# Side-chain swaps in a minibinder against a Paenibacillus IDEAL domain-containing protein

The starting design was an 88-residue minibinder that laid its third and fourth helices against a mostly helical target, an IDEAL domain-containing protein from Paenibacillus.

Target sequence: MNTSSDLTLWMTEFLRSTDQHKKLLIQEARSLADAVLLDSIRFHLALRDKLHLLQTSGNEPYSSIHNAQAS

Starting design: PNRAEEIIEEPSPAFHELLKEIKESEDEDDDDEDEFADRAIEFLEDIVEDLIDRLGPIRDPEILEAIEQILEKATIAYFDIKQKKRQQ

A model of the two together, with the target as the first chain:
């Protein structure tokens, strides 16, 4: 994860992975301590949280993995 | 798949305008990514509420997938802004 291309590939893999795999990738981003990855993940989870609230009462577990601990 | 493909390839004009605002503001202060995040969340809310008003609860899996693609594109745009600012 040393170049801009590597981070772009990482972010792409994160976005297209399953929710279960996303949890593992979030832990990896925490270990890397890369601020850009963490902020981008937090933003993505905020978007998903908003979508689920609009469609339902917000019961989706991803809000608990919203990575609120990292911020 | 044709309708989902059209949504993915041709995002709504409002979403396209948001992406253009982000690129133009990257010449400004670093407040832009926070402002982008707020606007993107409001934009998503507007799109989803409009869909629900027109079609009722969103049940079509292809429409749900297209919304997911919009979320992914917004995340990539946000990432690009922050990455470019870090490389400056």
């Amino acid at each position: 994860m040393n170049t801009s291309s590597d981070l772009t590939l990482w972010m792409t893999e994160f976005l297209r992975s399953t929710d279960q795999h996303k949890k593992l990738l979030i832990q990896e981003a925490r270990s890397l301590a890369d601020a850009v990855l963490l902020d981008s993940i937090r933003f993505h989870l905020a978007l998903r949280d908003k979508l689920h609230l609009l469609q339902t009462s917000g019961n989706e577990p991803y809000s608990s993995i919203h990575n609120a601990q990292a911020s | 798949p044709n309708r989902a493909e059209e949504i993915i390839e041709e995002p709504s004009p409002a979403f396209h305008e948001l992406l253009k605002e982000i690129k133009e503001s990257e010449d400004e202060d670093d407040d832009d990514e926070d402002e982008f995040a707020d606007r993107a969340i409001e934009f998503l809310e507007d799109i989803v509420e409009d869909l629900i008003d027109r079609l009722g609860p969103i049940r079509d899996p292809e429409i749900l997938e297209a919304i997911e693609q919009i979320l992914e594109k917004a995340t990539i745009a946000y990432f690009d802004i922050k990455q470019k600012k870090r490389q400056q």

Binder helix 3 followed the target's Phe43, Leu47, Lys50, Leu51 and Leu54. Helix 4 ran along the same nonpolar strip, reached across to target Leu7, Met11 and Leu15, and ended in salt bridges with target Asp34 and Asp39.

All structures and outcomes described here were computed, and none was measured. Each trial swapped binder residues in the running best, initially the starting design, and was compared with it.

## Trial 1: L44P+L71F

Binder Leu44, in helix 3, touched target Leu47 and Leu51, while Leu71, in helix 4, touched Leu47 and Arg48. Computed binding went down sharply, and no reliable pose emerged. Proline lacks the amide hydrogen that a helix needs, and phenylalanine may have crowded the interface, so either swap could have been responsible.

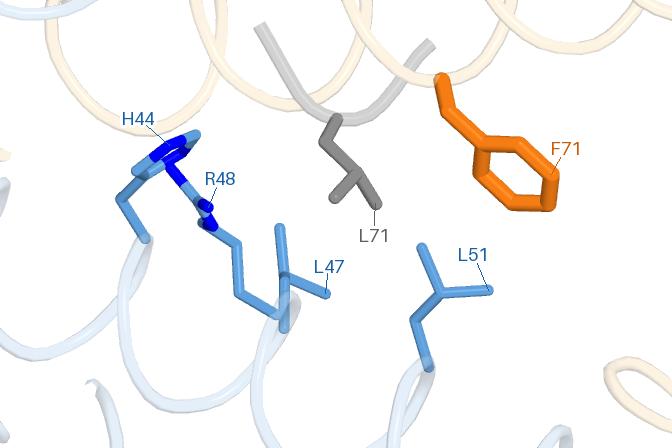
L71F overlaid on the earlier pose near target Leu47, Arg48 and Leu51, with the old side chain gray, the new one orange and target residues blue. Each close-up shows one of several predicted models, with close polar atoms joined by dashes; the discussion ignores those that don't recur across predictions.

## Trial 2: L71Y

Binder Leu71, lying against target Leu47 and Arg48, became tyrosine. The swap was predicted to be severely damaging, leaving the complex without a credible arrangement. The site probably had too little room for a rigid aromatic ring, which may also have mattered in trial 1.

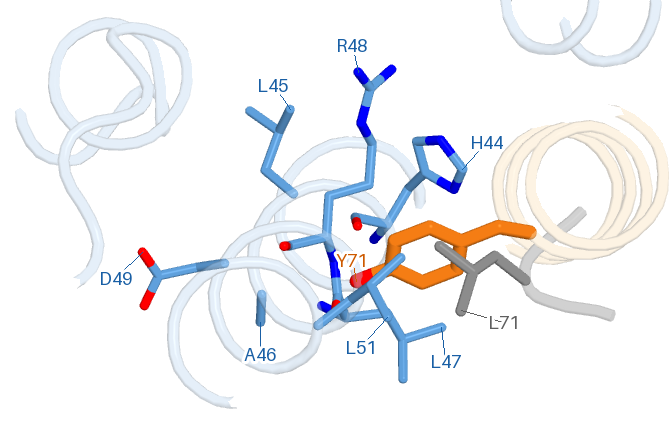
L71Y overlaid on the earlier pose near target His44, Leu47, Arg48 and Leu51.

## Trial 3: E72D+K82R

In binder helix 4, Glu72 touched target Leu15, and Lys82 met Val36 and formed a salt bridge with Asp39. The pair was predicted to diminish binding. Both new residues kept those contacts, but the binder shifted, and its Phe36 and Ala37 left target Phe43. Preserving charge was apparently not enough to preserve the fit.

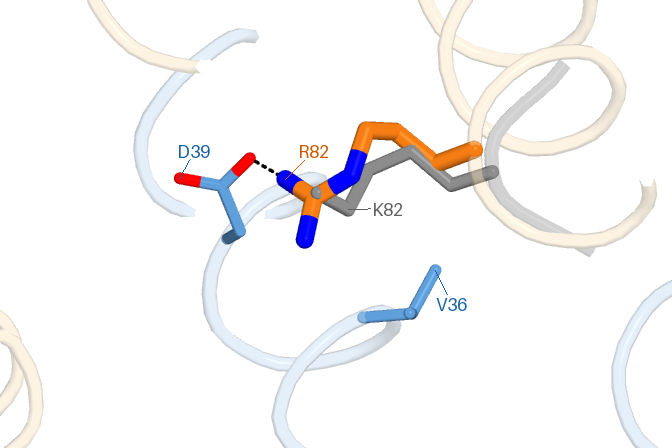
K82R beside target Val36 and Asp39.

## Trial 4: K82N+R86S

Binder Lys82 and Arg86 flanked target Val36 and formed salt bridges with Asp39 and Asp34, respectively. With both replaced, computed binding went down. Asn82 and Ser86 only grazed Val36, both bridges vanished, and the pose moved. This acidic patch probably needed longer, positively charged side chains.

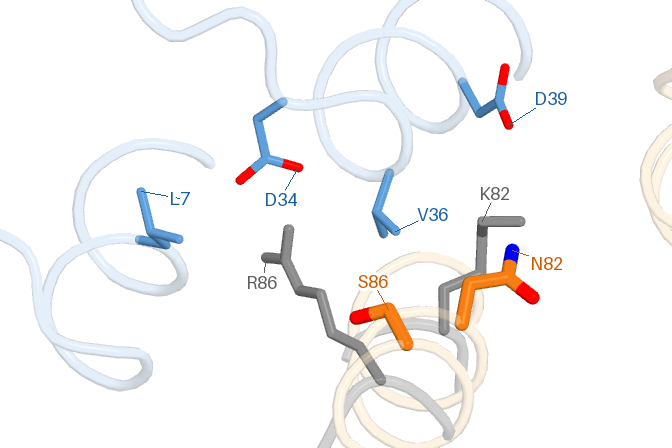
K82N and R86S near target Asp34, Val36 and Asp39.

## Trial 5: L71I+Y78F

Binder Leu71 contacted target Leu47 and Arg48, and Tyr78, further along helix 4, rested on Asp39, Ser40 and Phe43. Together the swaps were predicted to boost binding, and the variant became the running best. Ile71 kept its neighbours and added target Leu51, while Phe78 made the same contacts as tyrosine. Closer nonpolar packing or the loss of a hydroxyl that was costly to bury may have helped, but neither swap was tested alone.

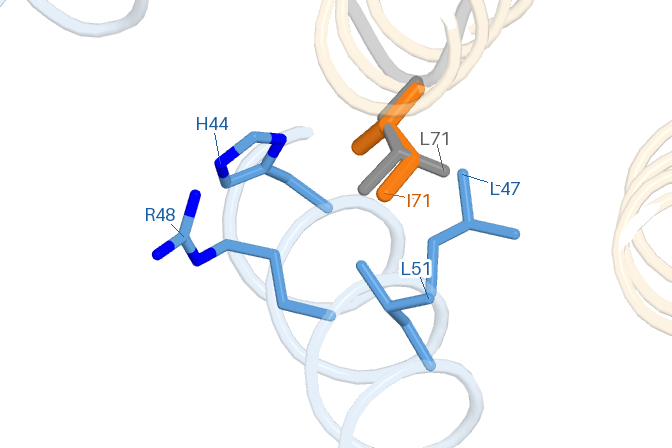
L71I among target His44, Leu47, Arg48 and Leu51.

## Trial 6: A37L

Binder Ala37, in helix 3, sat against target Phe43. Enlarging it was predicted to be damaging. Leu37 still touched Phe43, but binder Val48 lost target Leu51 and Glu49 lost Leu54. The extra bulk may have levered the far end of the helix away.

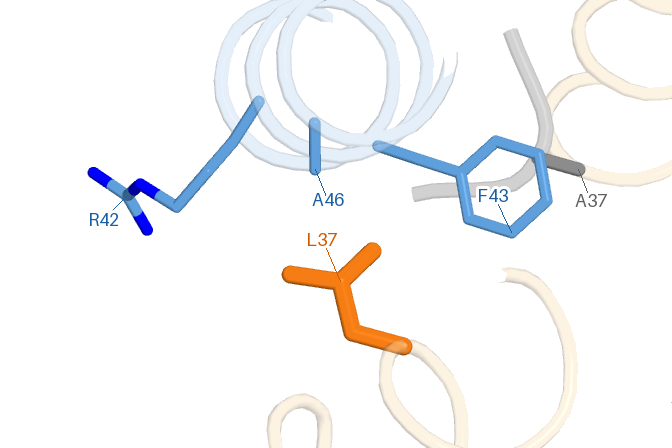
A37L near target Arg42, Phe43 and Ala46, with the old binder overlaid on the new pose.

## Trial 7: E68D+I76V

In helix 4, binder Glu68 brushed target Arg48 and Ile76 leaned on Leu15. Shortening both was predicted to diminish binding greatly, and the binder could not be placed with confidence. Valine may have fitted Leu15 poorly, and both replacements favor helices less than the originals, but their effects could not be separated.

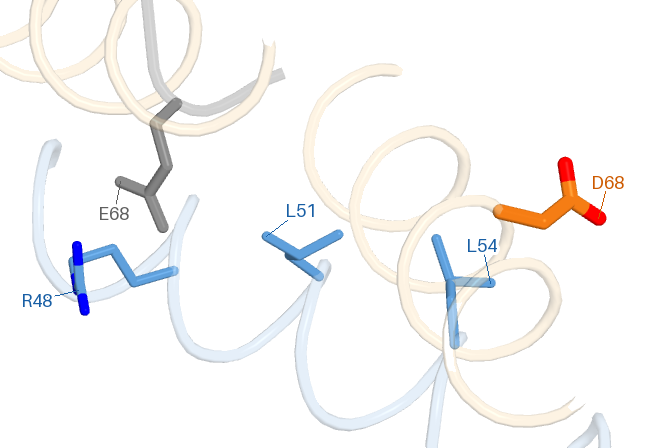
E68D overlaid on the earlier pose near target Arg48, Leu51 and Leu54.

## Trial 8: I71T+F79M

Binder Ile71 contacted target Leu47, Arg48 and Leu51, while Phe79 nestled among Leu7, Thr8, Met11, Val36 and Ser40. Computed binding went down steeply, with no dependable pose. Threonine brought a polar group to a leucine-rich site and methionine replaced a broad ring with a flexible chain; either could have loosened the packing.

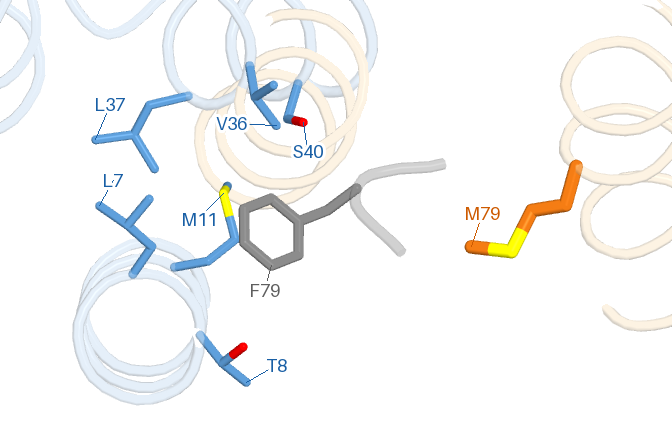
F79M overlaid on the earlier pose near target Leu7, Thr8, Met11, Val36 and Ser40.

## Trial 9: I58V

Binder Ile58, in the loop before helix 4, made only glancing contact with target Gln55. The swap was predicted to be damaging. Val58 grazed Gln55 too, yet the pose changed, and binder Phe36, Ala37 and Ala40 all left target Phe43. The local contacts did not explain this distant effect.

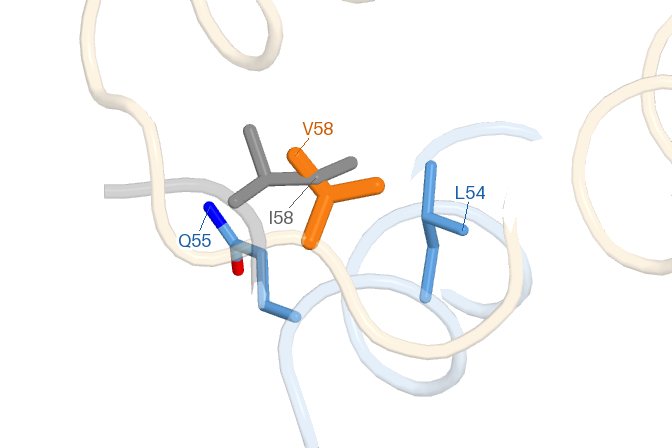
I58V near target Leu54 and Gln55.

## Trial 10: F15W+T75Y

Binder Phe15, in helix 2, had no lasting target contact, whereas Thr75, in helix 4, touched target Leu15 and hydrogen-bonded to His44. The pair was predicted to be highly damaging and gave no trustworthy complex. Tyrosine may have overfilled the space beside His44 and broken that bond, although tryptophan could also have disturbed the binder's fold.

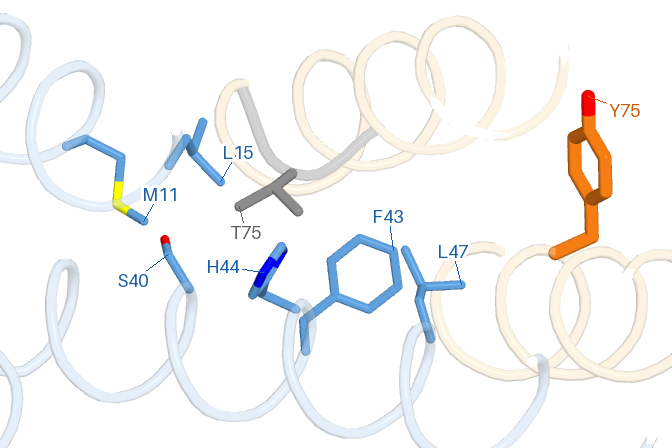
T75Y overlaid on the earlier pose near target Leu15, Phe43, His44 and Leu47.

## Trial 11: L64Y

Binder Leu64, early in helix 4, just reached target Gln55. With tyrosine there, computed binding went down. Tyr64 lay against target Leu51 and Gln55, and binder Phe79 gained Leu37, but binder Phe36 lost target Phe43. The new contacts may have come at the expense of the fit elsewhere.

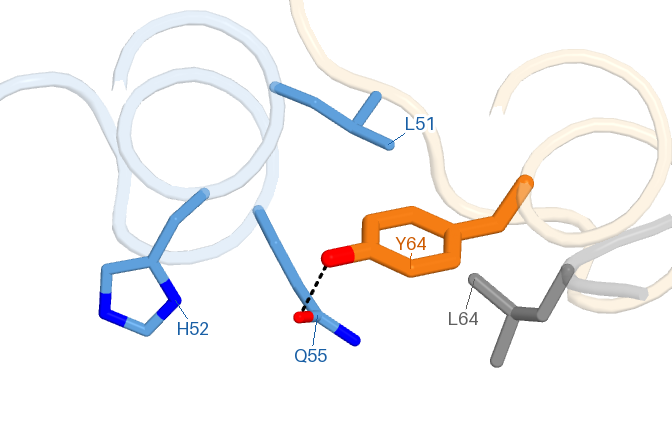
L64Y beside target Leu51, His52 and Gln55.

## Trial 12: E33A

Binder Glu33, in helix 3, had no consistent contact with the target. Replacing it was predicted to be advantageous, and this variant became the running best, retaining L71I+Y78F. Ala33 also stayed clear of the target, but binder Ile41 gained contact with target Phe43. The benefit was presumably indirect: alanine may have steadied the helix or eased repulsion in a very acidic stretch of the binder.

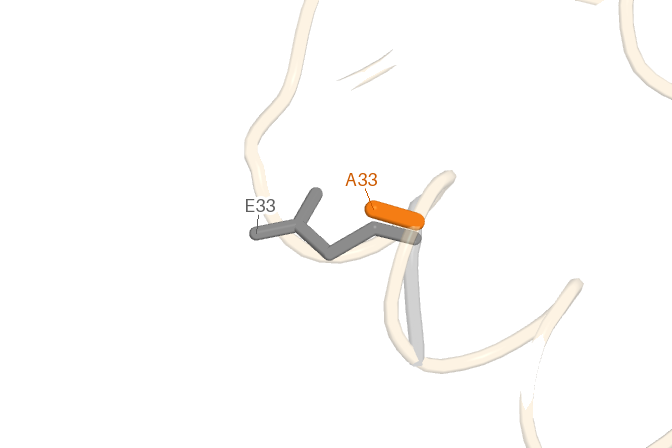
E33A, with no target residue close enough to be drawn.

## Trial 13: E45F

Binder Glu45, in helix 3, lay against target Leu54. Phenylalanine in its place was predicted to diminish binding. Phe45 met target Phe43 and Leu47 instead, in a shifted pose that took binder Phe36, Ala37 and Ala40 off Phe43. The ring seemed to draw the helix out of register.

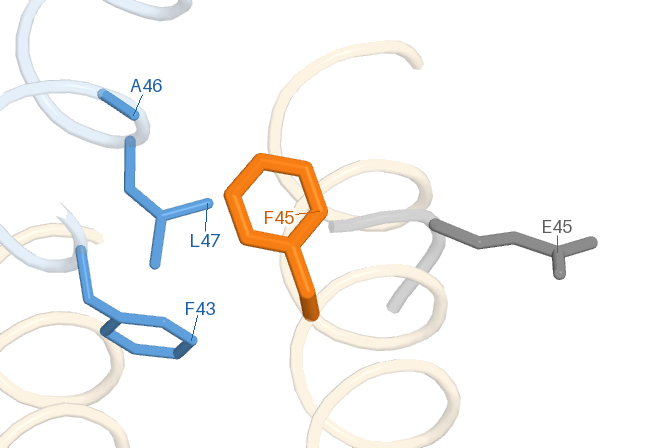
E45F near target Phe43, Ala46 and Leu47, with the old binder overlaid on the new pose.

## Trial 14: I76M

Binder Ile76, which touched target Leu15, became methionine. Computed binding went down drastically, and no convincing pose remained. Since the variant carrying valine had also fared badly, the site may depend on isoleucine's particular length and branching as well as its nonpolar character.

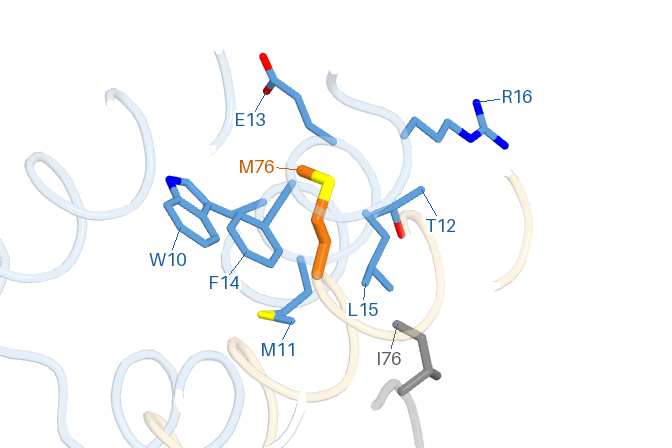
I76M overlaid on the earlier pose near target Met11, Thr12 and Leu15.

## Trial 15: E45F+E49D

Binder Glu45 and Glu49, a helical turn apart, both touched target Leu54. The combination was predicted to be strongly damaging. In a displaced pose, Phe45 met target Ala46 and Lys50, and Asp49 formed a salt bridge with Lys50, while binder Phe36 and Ala37 lost target Phe43. The new bridge apparently could not make up for the disrupted packing.

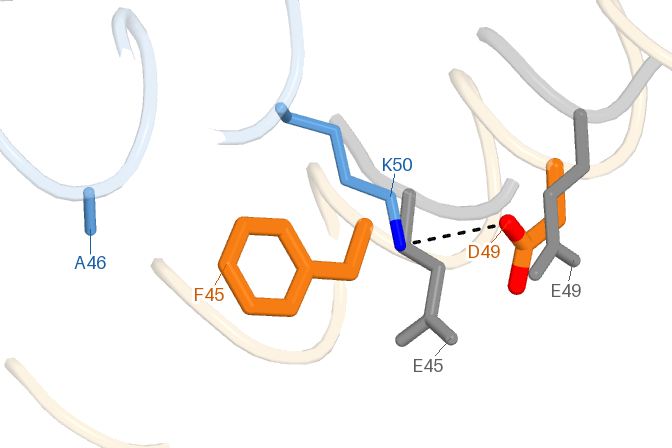
E45F and E49D near target Ala46 and Lys50, with the old binder overlaid on the new pose.

## Trial 16: I41V

Binder Ile41, in helix 3, contacted target Phe43, Leu47 and Lys50. The swap was predicted to be tolerated, with little change in binding, and was not carried forward. Val41 retained only Leu47, suggesting that its other contacts contributed little.

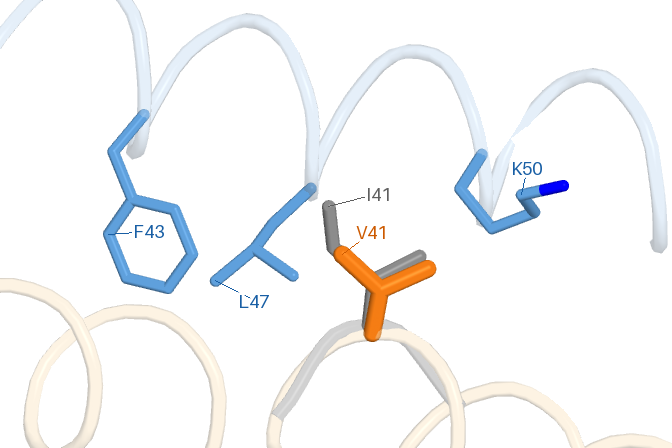
I41V beside target Phe43, Leu47 and Lys50.

## Trial 17: E45W

Binder Glu45, next to target Leu54, became tryptophan. This was predicted to diminish binding severely, and the binder's placement became uncertain. Along with the phenylalanine variants, the result suggested that a bulky ring here was incompatible with the original seating of helix 3.

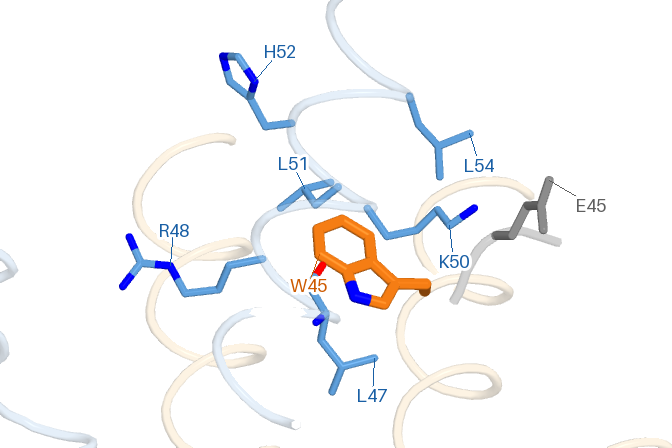
E45W overlaid on the earlier pose near target Lys50, Leu51 and Leu54.

## Trial 18: E72K+K82P

Binder Glu72 touched target Leu15, while Lys82 lay on Val36 and paired with Asp39. Computed binding went down markedly, without a well-defined complex. Proline could not form that salt bridge and probably distorted helix 4, though the charge reversal at position 72 may have contributed.

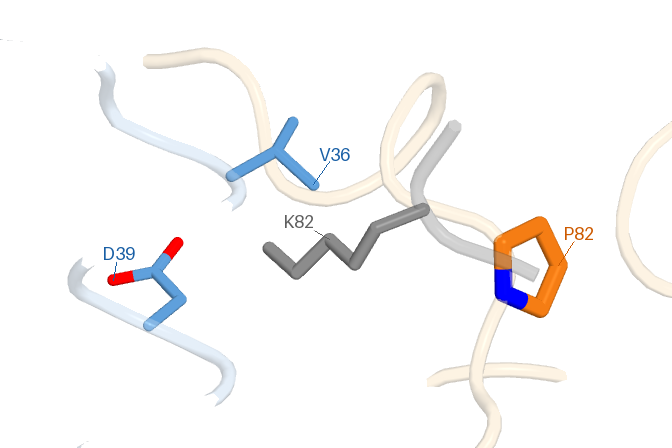
K82P overlaid on the earlier pose near target Val36 and Asp39.

## The final design and what the target wants

The overall best design came from trial 12 and carried E33A+L71I+Y78F. Its interface was confidently modelled, and its computed binding was above that of the starting design.

Final design: PNRAEEIIEEPSPAFHELLKEIKESEDEDDDDADEFADRAIEFLEDIVEDLIDRLGPIRDPEILEAIEQIIEKATIAFFDIKQKKRQQ

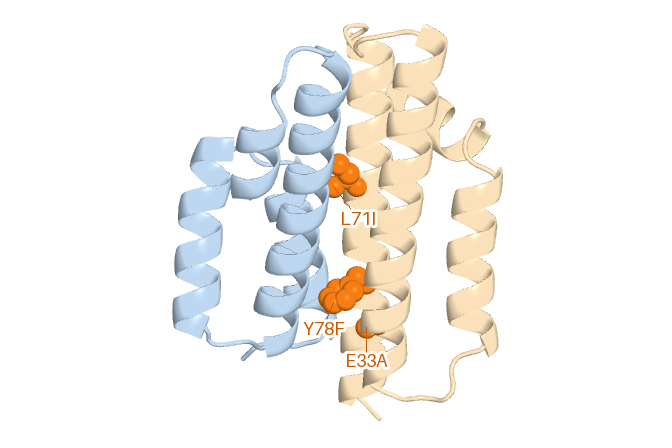
The whole final complex, with the target pale blue, the binder pale orange and side chains that differ from the start as orange spheres.

The predictions favored close, mostly nonpolar packing along target Phe43, Leu47, Leu51 and Leu54. On binder helix 3, this meant Phe36 and the small Ala37 and Ala40 around Phe43, followed by isoleucine or valine at 41, Leu44 and Val48. Alanine was preferred to glutamate at 33, outside the interface.

On helix 4, the favored arrangement had aliphatic Ile71 against target Leu47 and Leu51, aromatic Phe78 on Phe43, Ile76 on Leu15, and Phe79 among Leu7, Met11 and Val36. Compact Thr75 hydrogen-bonded to target His44, and the long, positive Lys82 and Arg86 paired with Asp39 and Asp34. Several of these positions were changed only in pairs, so their individual importance remained uncertain.

The predictions disfavored aromatic rings at binder positions 45, 64 and 71, leucine at 37, and variants with proline in either interface helix. Even the conservative I58V and I76M lowered computed binding. New contacts were often a poor trade when the binder's Phe36 region lost its hold on target Phe43.